The target is a bacterial MmcQ/YjbR family DNA-binding protein.

Target sequence: MSFSGATEEVQWEDHLLFKVGGKIFVISALDNTAENMMSMKCDPEIFDELVESEGIVPAPYLAKAKWIAVKKNCRLKPAELKALIKTSYNLVFQKLPKRVKTEIQFPS

Starting nanobody, numbered sequentially like the target: QVQLVESGGGLVQVGGSLRLSCVVSGSDFDYLDMGWYRQAPGKRREMVADIFDEGITMYAGSVKGRFTISRDNAKKTSYLQMNNVKPEDTGVYYCRLDGLRSYWGQGTQVTVSS

Predicted complex (target, then binder):
């Protein structure tokens, strides 16, 4: 799987961070016992509805920025999870400086 | 051109305090996430603290409660406040910026002595 310009890096001892332009768009726990499996940025228009779903909560420390945390007991199908990840990527990408977006889209 | 200049390292007694600074030039500073890493002789470079997004901080377990990372966007500077230092805090401390690529400073030595 890849999104244009996406990279991954293990940080914070036990988390895999997915970044575009150096900004995090997915935080994934490497510890199988972690209650929150993944966190990502969410479309603000669906945030309130989505966090009412079983296994989806506002992400700790990031809720005001409309990040959600997906728990192991969520009912998301793989395609739905992939769509949420894609949305997070797009939201983060669109906020990057224009110079950075251009370099990602047209690497020299 | 992005340049990082660390300062504030030196000799500090066990239990003492030290403040490291990293001044950044030639970048879109406000957009970049920042971190501090350290490397003791013969060991891998390890994360100490990160400050990212809208000021969210993460710390290595070994420094949590003793060290504080902060940033001052007006001065384009990141700070690492080191309190209650221990011998295992000895090492070279590196400032990191994370953008299209990672940028590292040249490092500043911290030596904790009894």
């Amino acid at each position: 799987m890849s999104f244009s310009g996406a990279t991954e890096e293990v940080q914070w001892e036990d988390h895999l961070l997915f970044k575009v332009g150096g900004k995090i768009f997915v935080i994934s726990a490497l510890d199988n016992t972690a209650e929150n499996m993944m966190s990502m940025k969410c479309d603000p228009e669906i945030f309130d509805e989505l966090v009412e779903s079983e296994g989806i909560v506002p992400a700790p420390y990031l809720a005001k920025a409309k990040w959600i945390a997906v728990k192991k007991n969520c009912r998301l199908k793989p395609a739905e999870l992939k769509a949420l990840i894609k949305t997070s990527y797009n939201l983060v990408f669109q906020k990057l400086p224009k110079r950075v977006k251009t370099e990602i889209q047209f690497p020299s | 051109q992005v340049q990082l200049v660390e300062s504030g390292g030196g000799l500090v007694q066990v239990g003492g305090s030290l403040r490291l600074s990293c001044v950044v030039s030639g970048s879109d500073f406000d957009y970049l996430d920042m971190g501090w890493y350290r490397q003791a002789p013969g060991k891998r470079r390890e994360m100490v603290a990160d400050i990212f997004d809208e000021g969210i901080t993460m710390y290595a377990g070994s420094v949590k409660g003793r060290f504080t990372i902060s940033r001052d966007n007006a001065k384009k500077t990141s700070y690492l406040q080191m309190n209650n230092v221990k011998p295992e805090d000895t090492g070279v401390y590196y400032c990191r910026l994370d953008g299209l690529r990672s940028y590292w400073g040249q490092g500043t030595q911290v030596t904790v002595s009894s």

All structures and outcomes here are model predictions, and none has been checked by experiment.

Round 1 tried G99→E in the nanobody's CDR3, where the glycine made a backbone-to-backbone hydrogen bond with target G22. The modelled interface improved, and this design became the reference. The glutamate kept that bond, formed a salt bridge with target R99 and packed against target V100. Elsewhere, binder D28 met target P97 and binder D98 met target G22, while binder Y31 lost touch with target V100. The gain probably came from placing a negative charge within reach of the arginine without disturbing the backbone pairing.

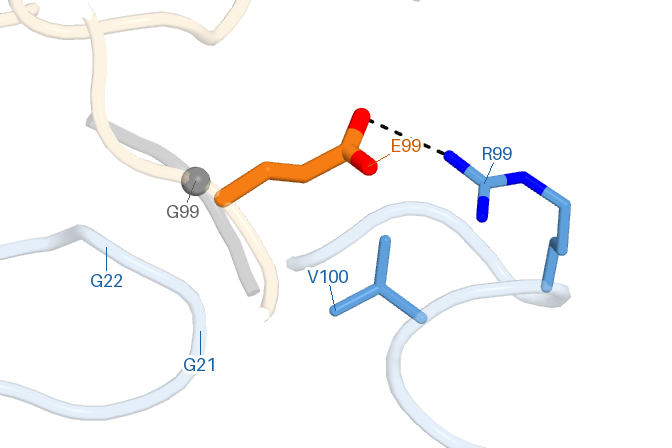
G99→E beside target G21, G22, R99 and V100, with the old side chain in gray, the new one in orange and the target in blue. Throughout, dashed lines are the polar contacts of just the one model drawn; the description keeps to bonds found in a majority of the models.

Round 2 combined E99→S + L100→R. The glutamate held the new salt bridge, and the leucine lay against V100, E103 and I104 on a target helix. The modelled interface deteriorated sharply, leaving no reliable binding pose. Serine cannot form a salt bridge, and arginine brings a charge to a partly hydrophobic patch, so either could be responsible.

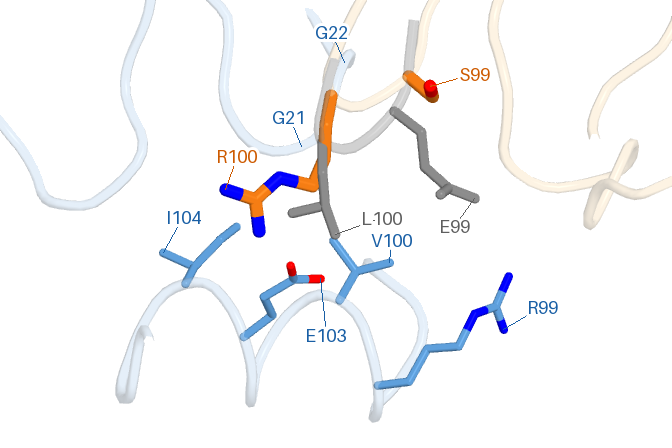
E99→S + L100→R with target G21, G22, R99, V100, E103 and I104.

In round 3, F52→Y + L100→I altered a CDR2 phenylalanine resting on target W12 and I24, along with the same leucine. A large deterioration followed, and the nanobody could not be placed with confidence. An added hydroxyl or a side chain that branches closer to the backbone might spoil a snug fit, but the two effects cannot be separated here.

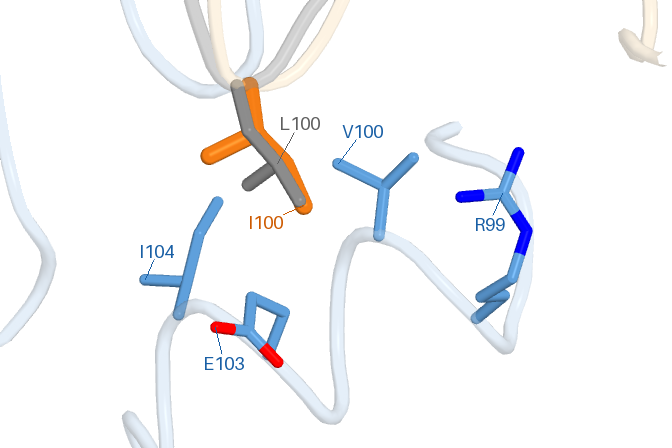
L100→I with target R99, V100, E103 and I104.

Round 4 tested L32→R, at a CDR1 position that only grazed target K23. The modelled interface was essentially unchanged, so the reference stayed. The arginine donated a hydrogen bond to the backbone of target G21, though any benefit may have been offset by its charge so near a lysine.

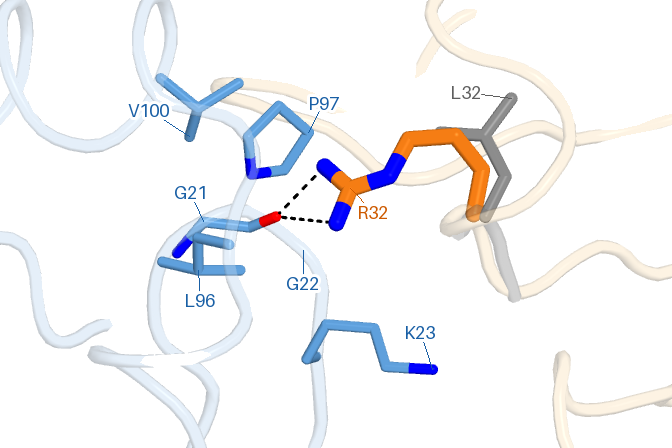
L32→R among target G21, G22, K23, L96, P97 and V100.

L32→G + D33→Y, in round 5, changed that leucine and the neighbouring aspartate, which packed against target K23 and formed a salt bridge with it. The modelled interface deteriorated, and the pose became uncertain. Losing the charge pair is a plausible cause, although glycine could also have loosened the loop.

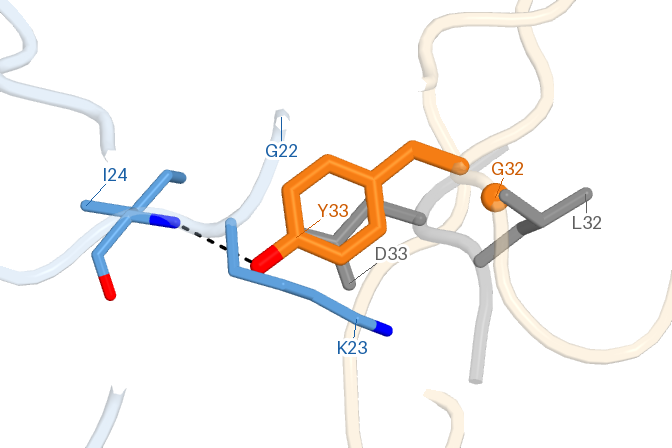
L32→G + D33→Y near target G22, K23 and I24.

Round 6 introduced D53→I + R96→I. The CDR2 aspartate had a salt bridge with target K23, and the CDR3 arginine had one with target E9, despite lying near the positive target K19. The modelled interface deteriorated severely, with no dependable pose. Isoleucine can replace neither charge, which may have left the charged target strands poorly matched.

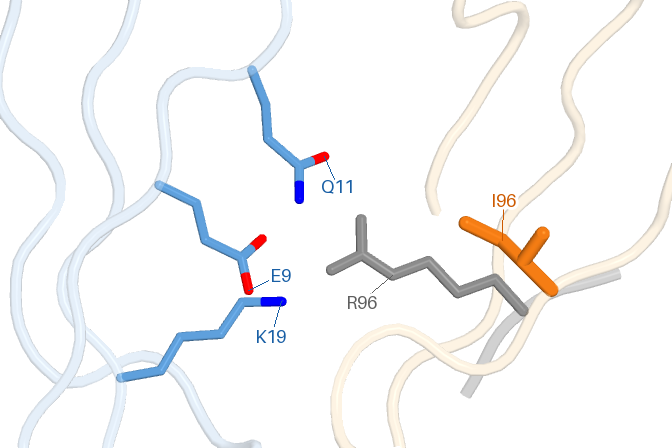
R96→I with target E9, Q11 and K19.

Round 7 made the single substitution L100→F, replacing the leucine on target V100, E103 and I104. The result was a deterioration. The ring still touched V100 and E103 but missed I104, and the packing of binder E99 on target V100 and binder D28 on target P97 disappeared. A flat, rigid ring seems to fit this patch less well than leucine.

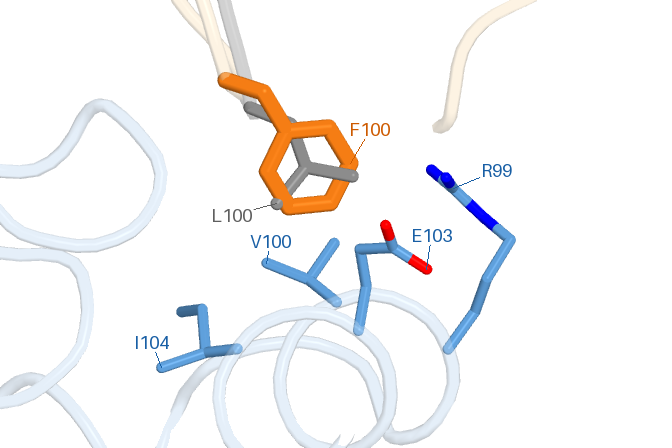
L100→F against target R99, V100, E103 and I104.

Round 8 paired Y31→Q + R96→L. The CDR1 tyrosine hydrogen-bonded to the backbone of target G21, bonded through its own backbone to target K23, and packed on target K23, L96 and P97. The arginine was the partner of target E9. The modelled interface deteriorated greatly, and no convincing pose emerged. Both aromatic packing and a salt bridge were given up, and either loss could have mattered.

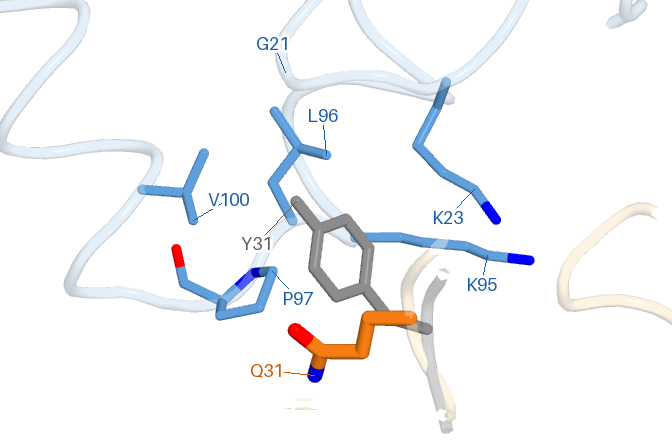
Y31→Q, laid onto the earlier design's pose, with target G21, K23, K95, L96, P97 and V100.

In round 9 came L32→A + D50→L. The leucine lightly brushed target K23, while the CDR2 aspartate hydrogen-bonded to target Q11 and W12. Again the deterioration was large and the pose unresolved. A leucine side chain at position 50 cannot accept hydrogen bonds, a likely cost, though the alanine may have contributed.

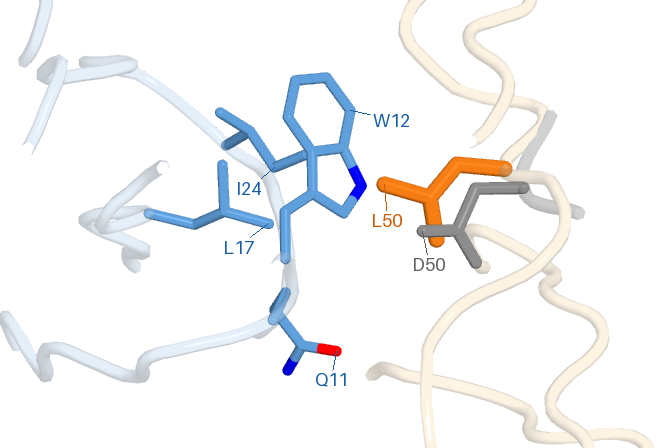
D50→L with target Q11, W12, L17 and I24.

Round 10 tried M58→P + E99→G, changing a CDR2 methionine on target W12 and the glutamate that engaged target G22, R99 and V100. The modelled interface deteriorated. Proline still packed on W12 and glycine kept the backbone bond to G22, but the contacts with R99 and V100 vanished, as did binder D28's contact with target P97. That fits the lesson of round 1, although proline may have had its own cost.

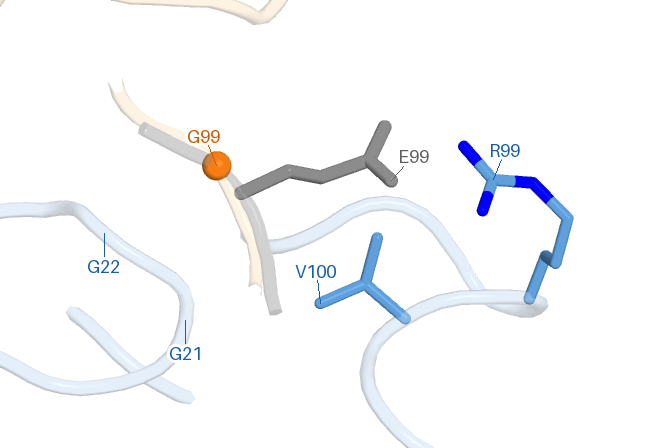
E99→G with target G21, G22, R99 and V100.

Round 11 returned to the leucine on the target helix with L100→D. The modelled interface deteriorated drastically, and no trustworthy pose remained. Aspartate probably gave up hydrophobic packing on target V100 and I104 while bringing a like charge toward target E103.

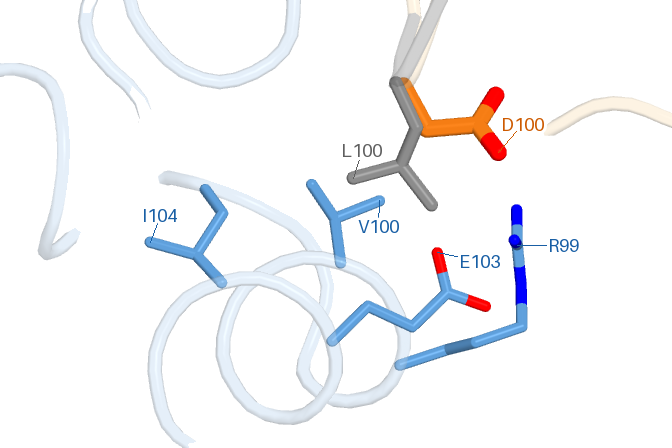
L100→D with target R99, V100, E103 and I104.

L100→Y, in round 12, put a tyrosine in place of the same helix-facing leucine. This brought a steep deterioration, with the nanobody's placement in doubt. Taken with the phenylalanine result, it suggests that rings fit poorly here and that a hydroxyl adds to the problem.

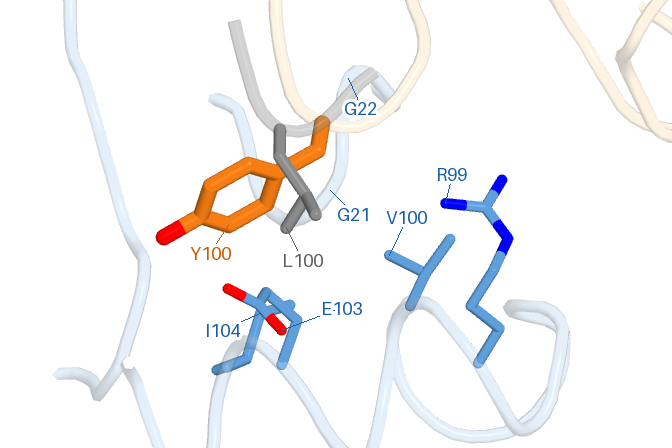
L100→Y with target G21, G22, R99, V100, E103 and I104.

Round 13 combined I56→F + D98→S. The CDR2 isoleucine packed on target Y61 and L62. The CDR3 aspartate touched target G22 and formed a salt bridge with target K19, close to the like-charged target E9. The modelled interface deteriorated. Phenylalanine kept the isoleucine's partners and serine still touched G22, but the salt bridge was gone, along with binder D28's contact with target P97. Pairing with K19 may be worth more than avoiding E9, though the bulkier ring could share the blame.

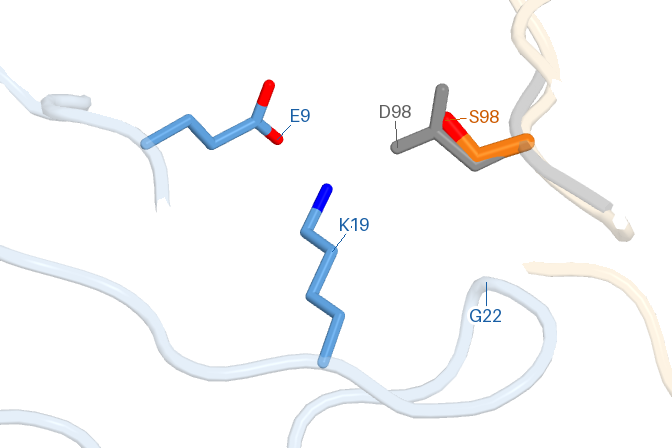
D98→S with target E9, K19 and G22.

Round 14 tested E54→Y in CDR2, where the glutamate rested against target A65. There was no appreciable change in the modelled interface, and the reference was retained. Tyrosine also packed on A65, while binder F52 lost contact with target I24. The larger side chain apparently found little extra to grip.

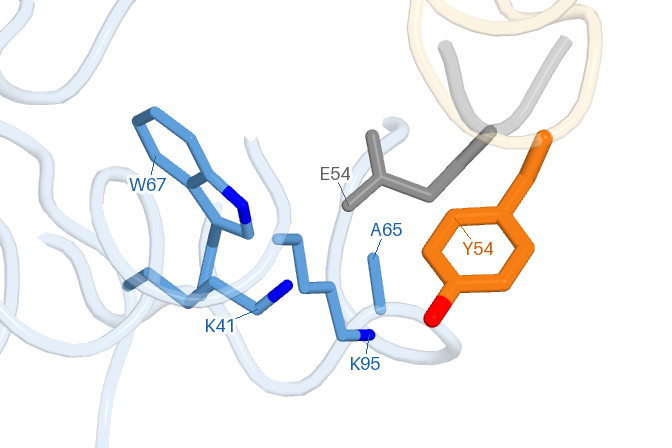
E54→Y with target K41, A65, W67 and K95.

In round 15, D53→A + M58→I replaced an aspartate paired with target K23 and the methionine on target W12. The modelled interface improved, making this the new reference. Alanine scarcely reached K23, isoleucine kept the W12 packing, and binder D28 showed a salt bridge with target R99. The stiffer isoleucine may sit better on the tryptophan, but neither substitution was tested alone. The salt bridge from position 53 was dispensable here, which points more toward the arginine's removal, or isoleucine's bulk at 53, as the trouble in round 6.

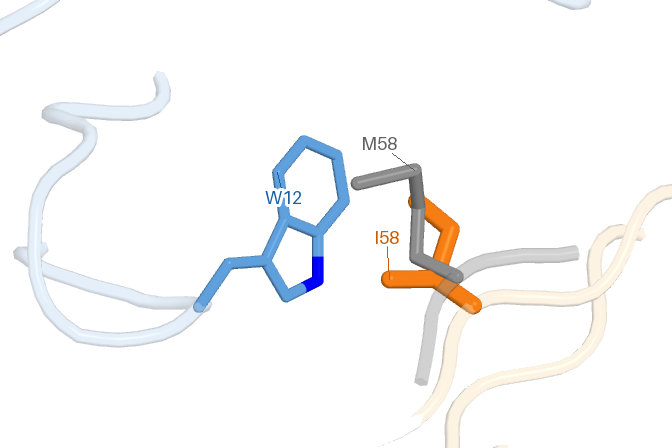
M58→I beside target W12.

Round 16 made M34→V + F52→L. The CDR1 methionine had no consistent target contact, and the phenylalanine now packed on target W12, I24 and L62. The modelled interface improved, and the reference took on both substitutions. Valine stayed clear of the target, and leucine only skimmed W12 and I24. Binder D50 gained packing on target W12 and the backbone of framework G61 hydrogen-bonded to target E13, while binder D33 and D98 lost their packing on target K23 and G22, respectively. Smaller side chains may have let the nanobody settle differently, but the contacts do not clearly explain the gain.

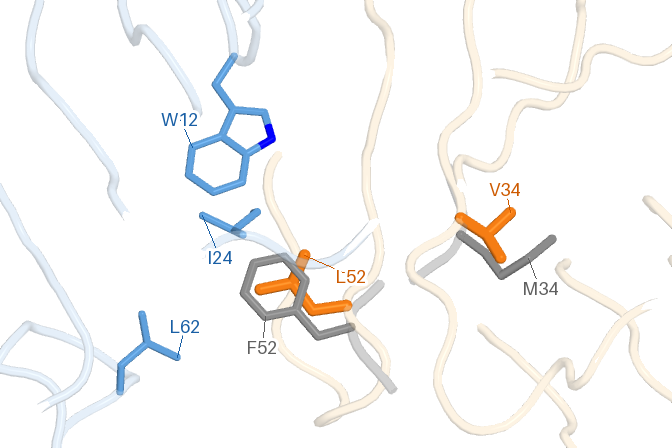
M34→V + F52→L with target W12, I24 and L62.

Round 17 tried L52→F + E99→G, reverting the leucine near target W12 and I24 and the glutamate that engaged target G22, R99 and V100. The modelled interface deteriorated heavily, and no pose was well supported. Both residues had been present in the starting design, so their effect probably depends on the other substitutions made since.

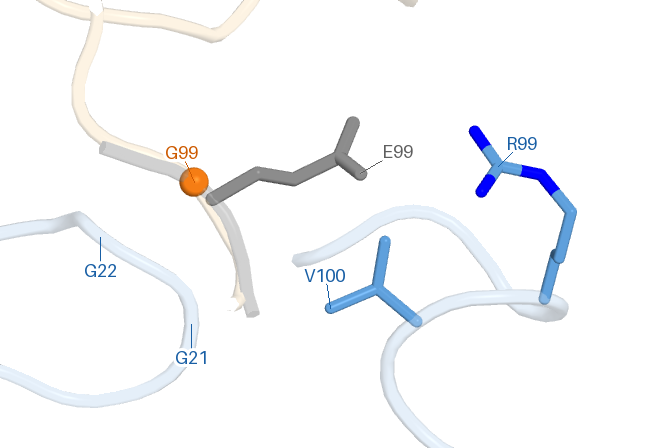
E99→G beside target G21, G22, R99 and V100.

The best design overall was the reference from round 16, carrying M34→V + F52→L + D53→A + M58→I + G99→E. Its modelled interface was greatly improved over the start and was predicted with confidence.

Final nanobody: QVQLVESGGGLVQVGGSLRLSCVVSGSDFDYLDVGWYRQAPGKRREMVADILAEGITIYAGSVKGRFTISRDNAKKTSYLQMNNVKPEDTGVYYCRLDELRSYWGQGTQVTVSS

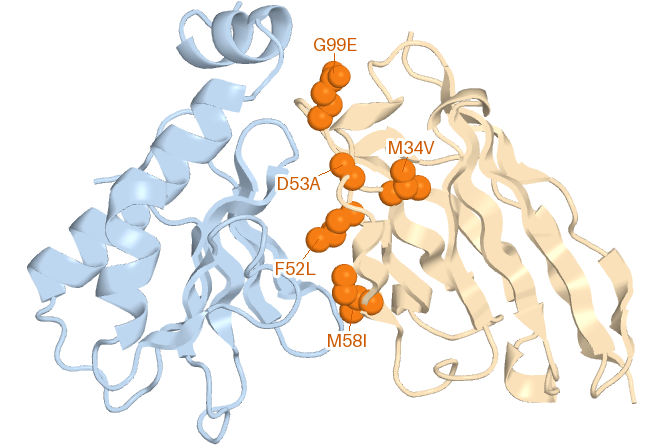
The whole final complex, with the target in pale blue, the nanobody in pale orange and the side chains that differ from the start as orange spheres.

Against this target, the predictions favor matched charges alongside well-fitted hydrophobic packing. The clearest preferences are in CDR3: glutamate at binder position 99 to reach target R99 while its backbone pairs with target G22, and leucine at 100 to cover target V100, E103 and I104. Aromatic residues and aspartate are best avoided at 100, as is glycine at 99.

With less certainty, because the evidence comes from paired substitutions, they favor keeping binder R96 opposite target E9, binder D98 opposite target K19, and binder D33 opposite target K23. Binder Y31 supplies aromatic packing on target K23 and P97 and a hydrogen bond to target G21. Target W12 is well served by a hydrogen-bond acceptor at binder position 50 and aliphatic packing from I58 and framework M47, while binder I56 covers target Y61 and L62. Smaller side chains at 34, 52 and 53 suited the best model, and positions 32 and 54 each tolerated a very different residue. Replacing the polar partners at 33, 50, 96 or 98 with uncharged residues accompanied a poorer predicted interface every time.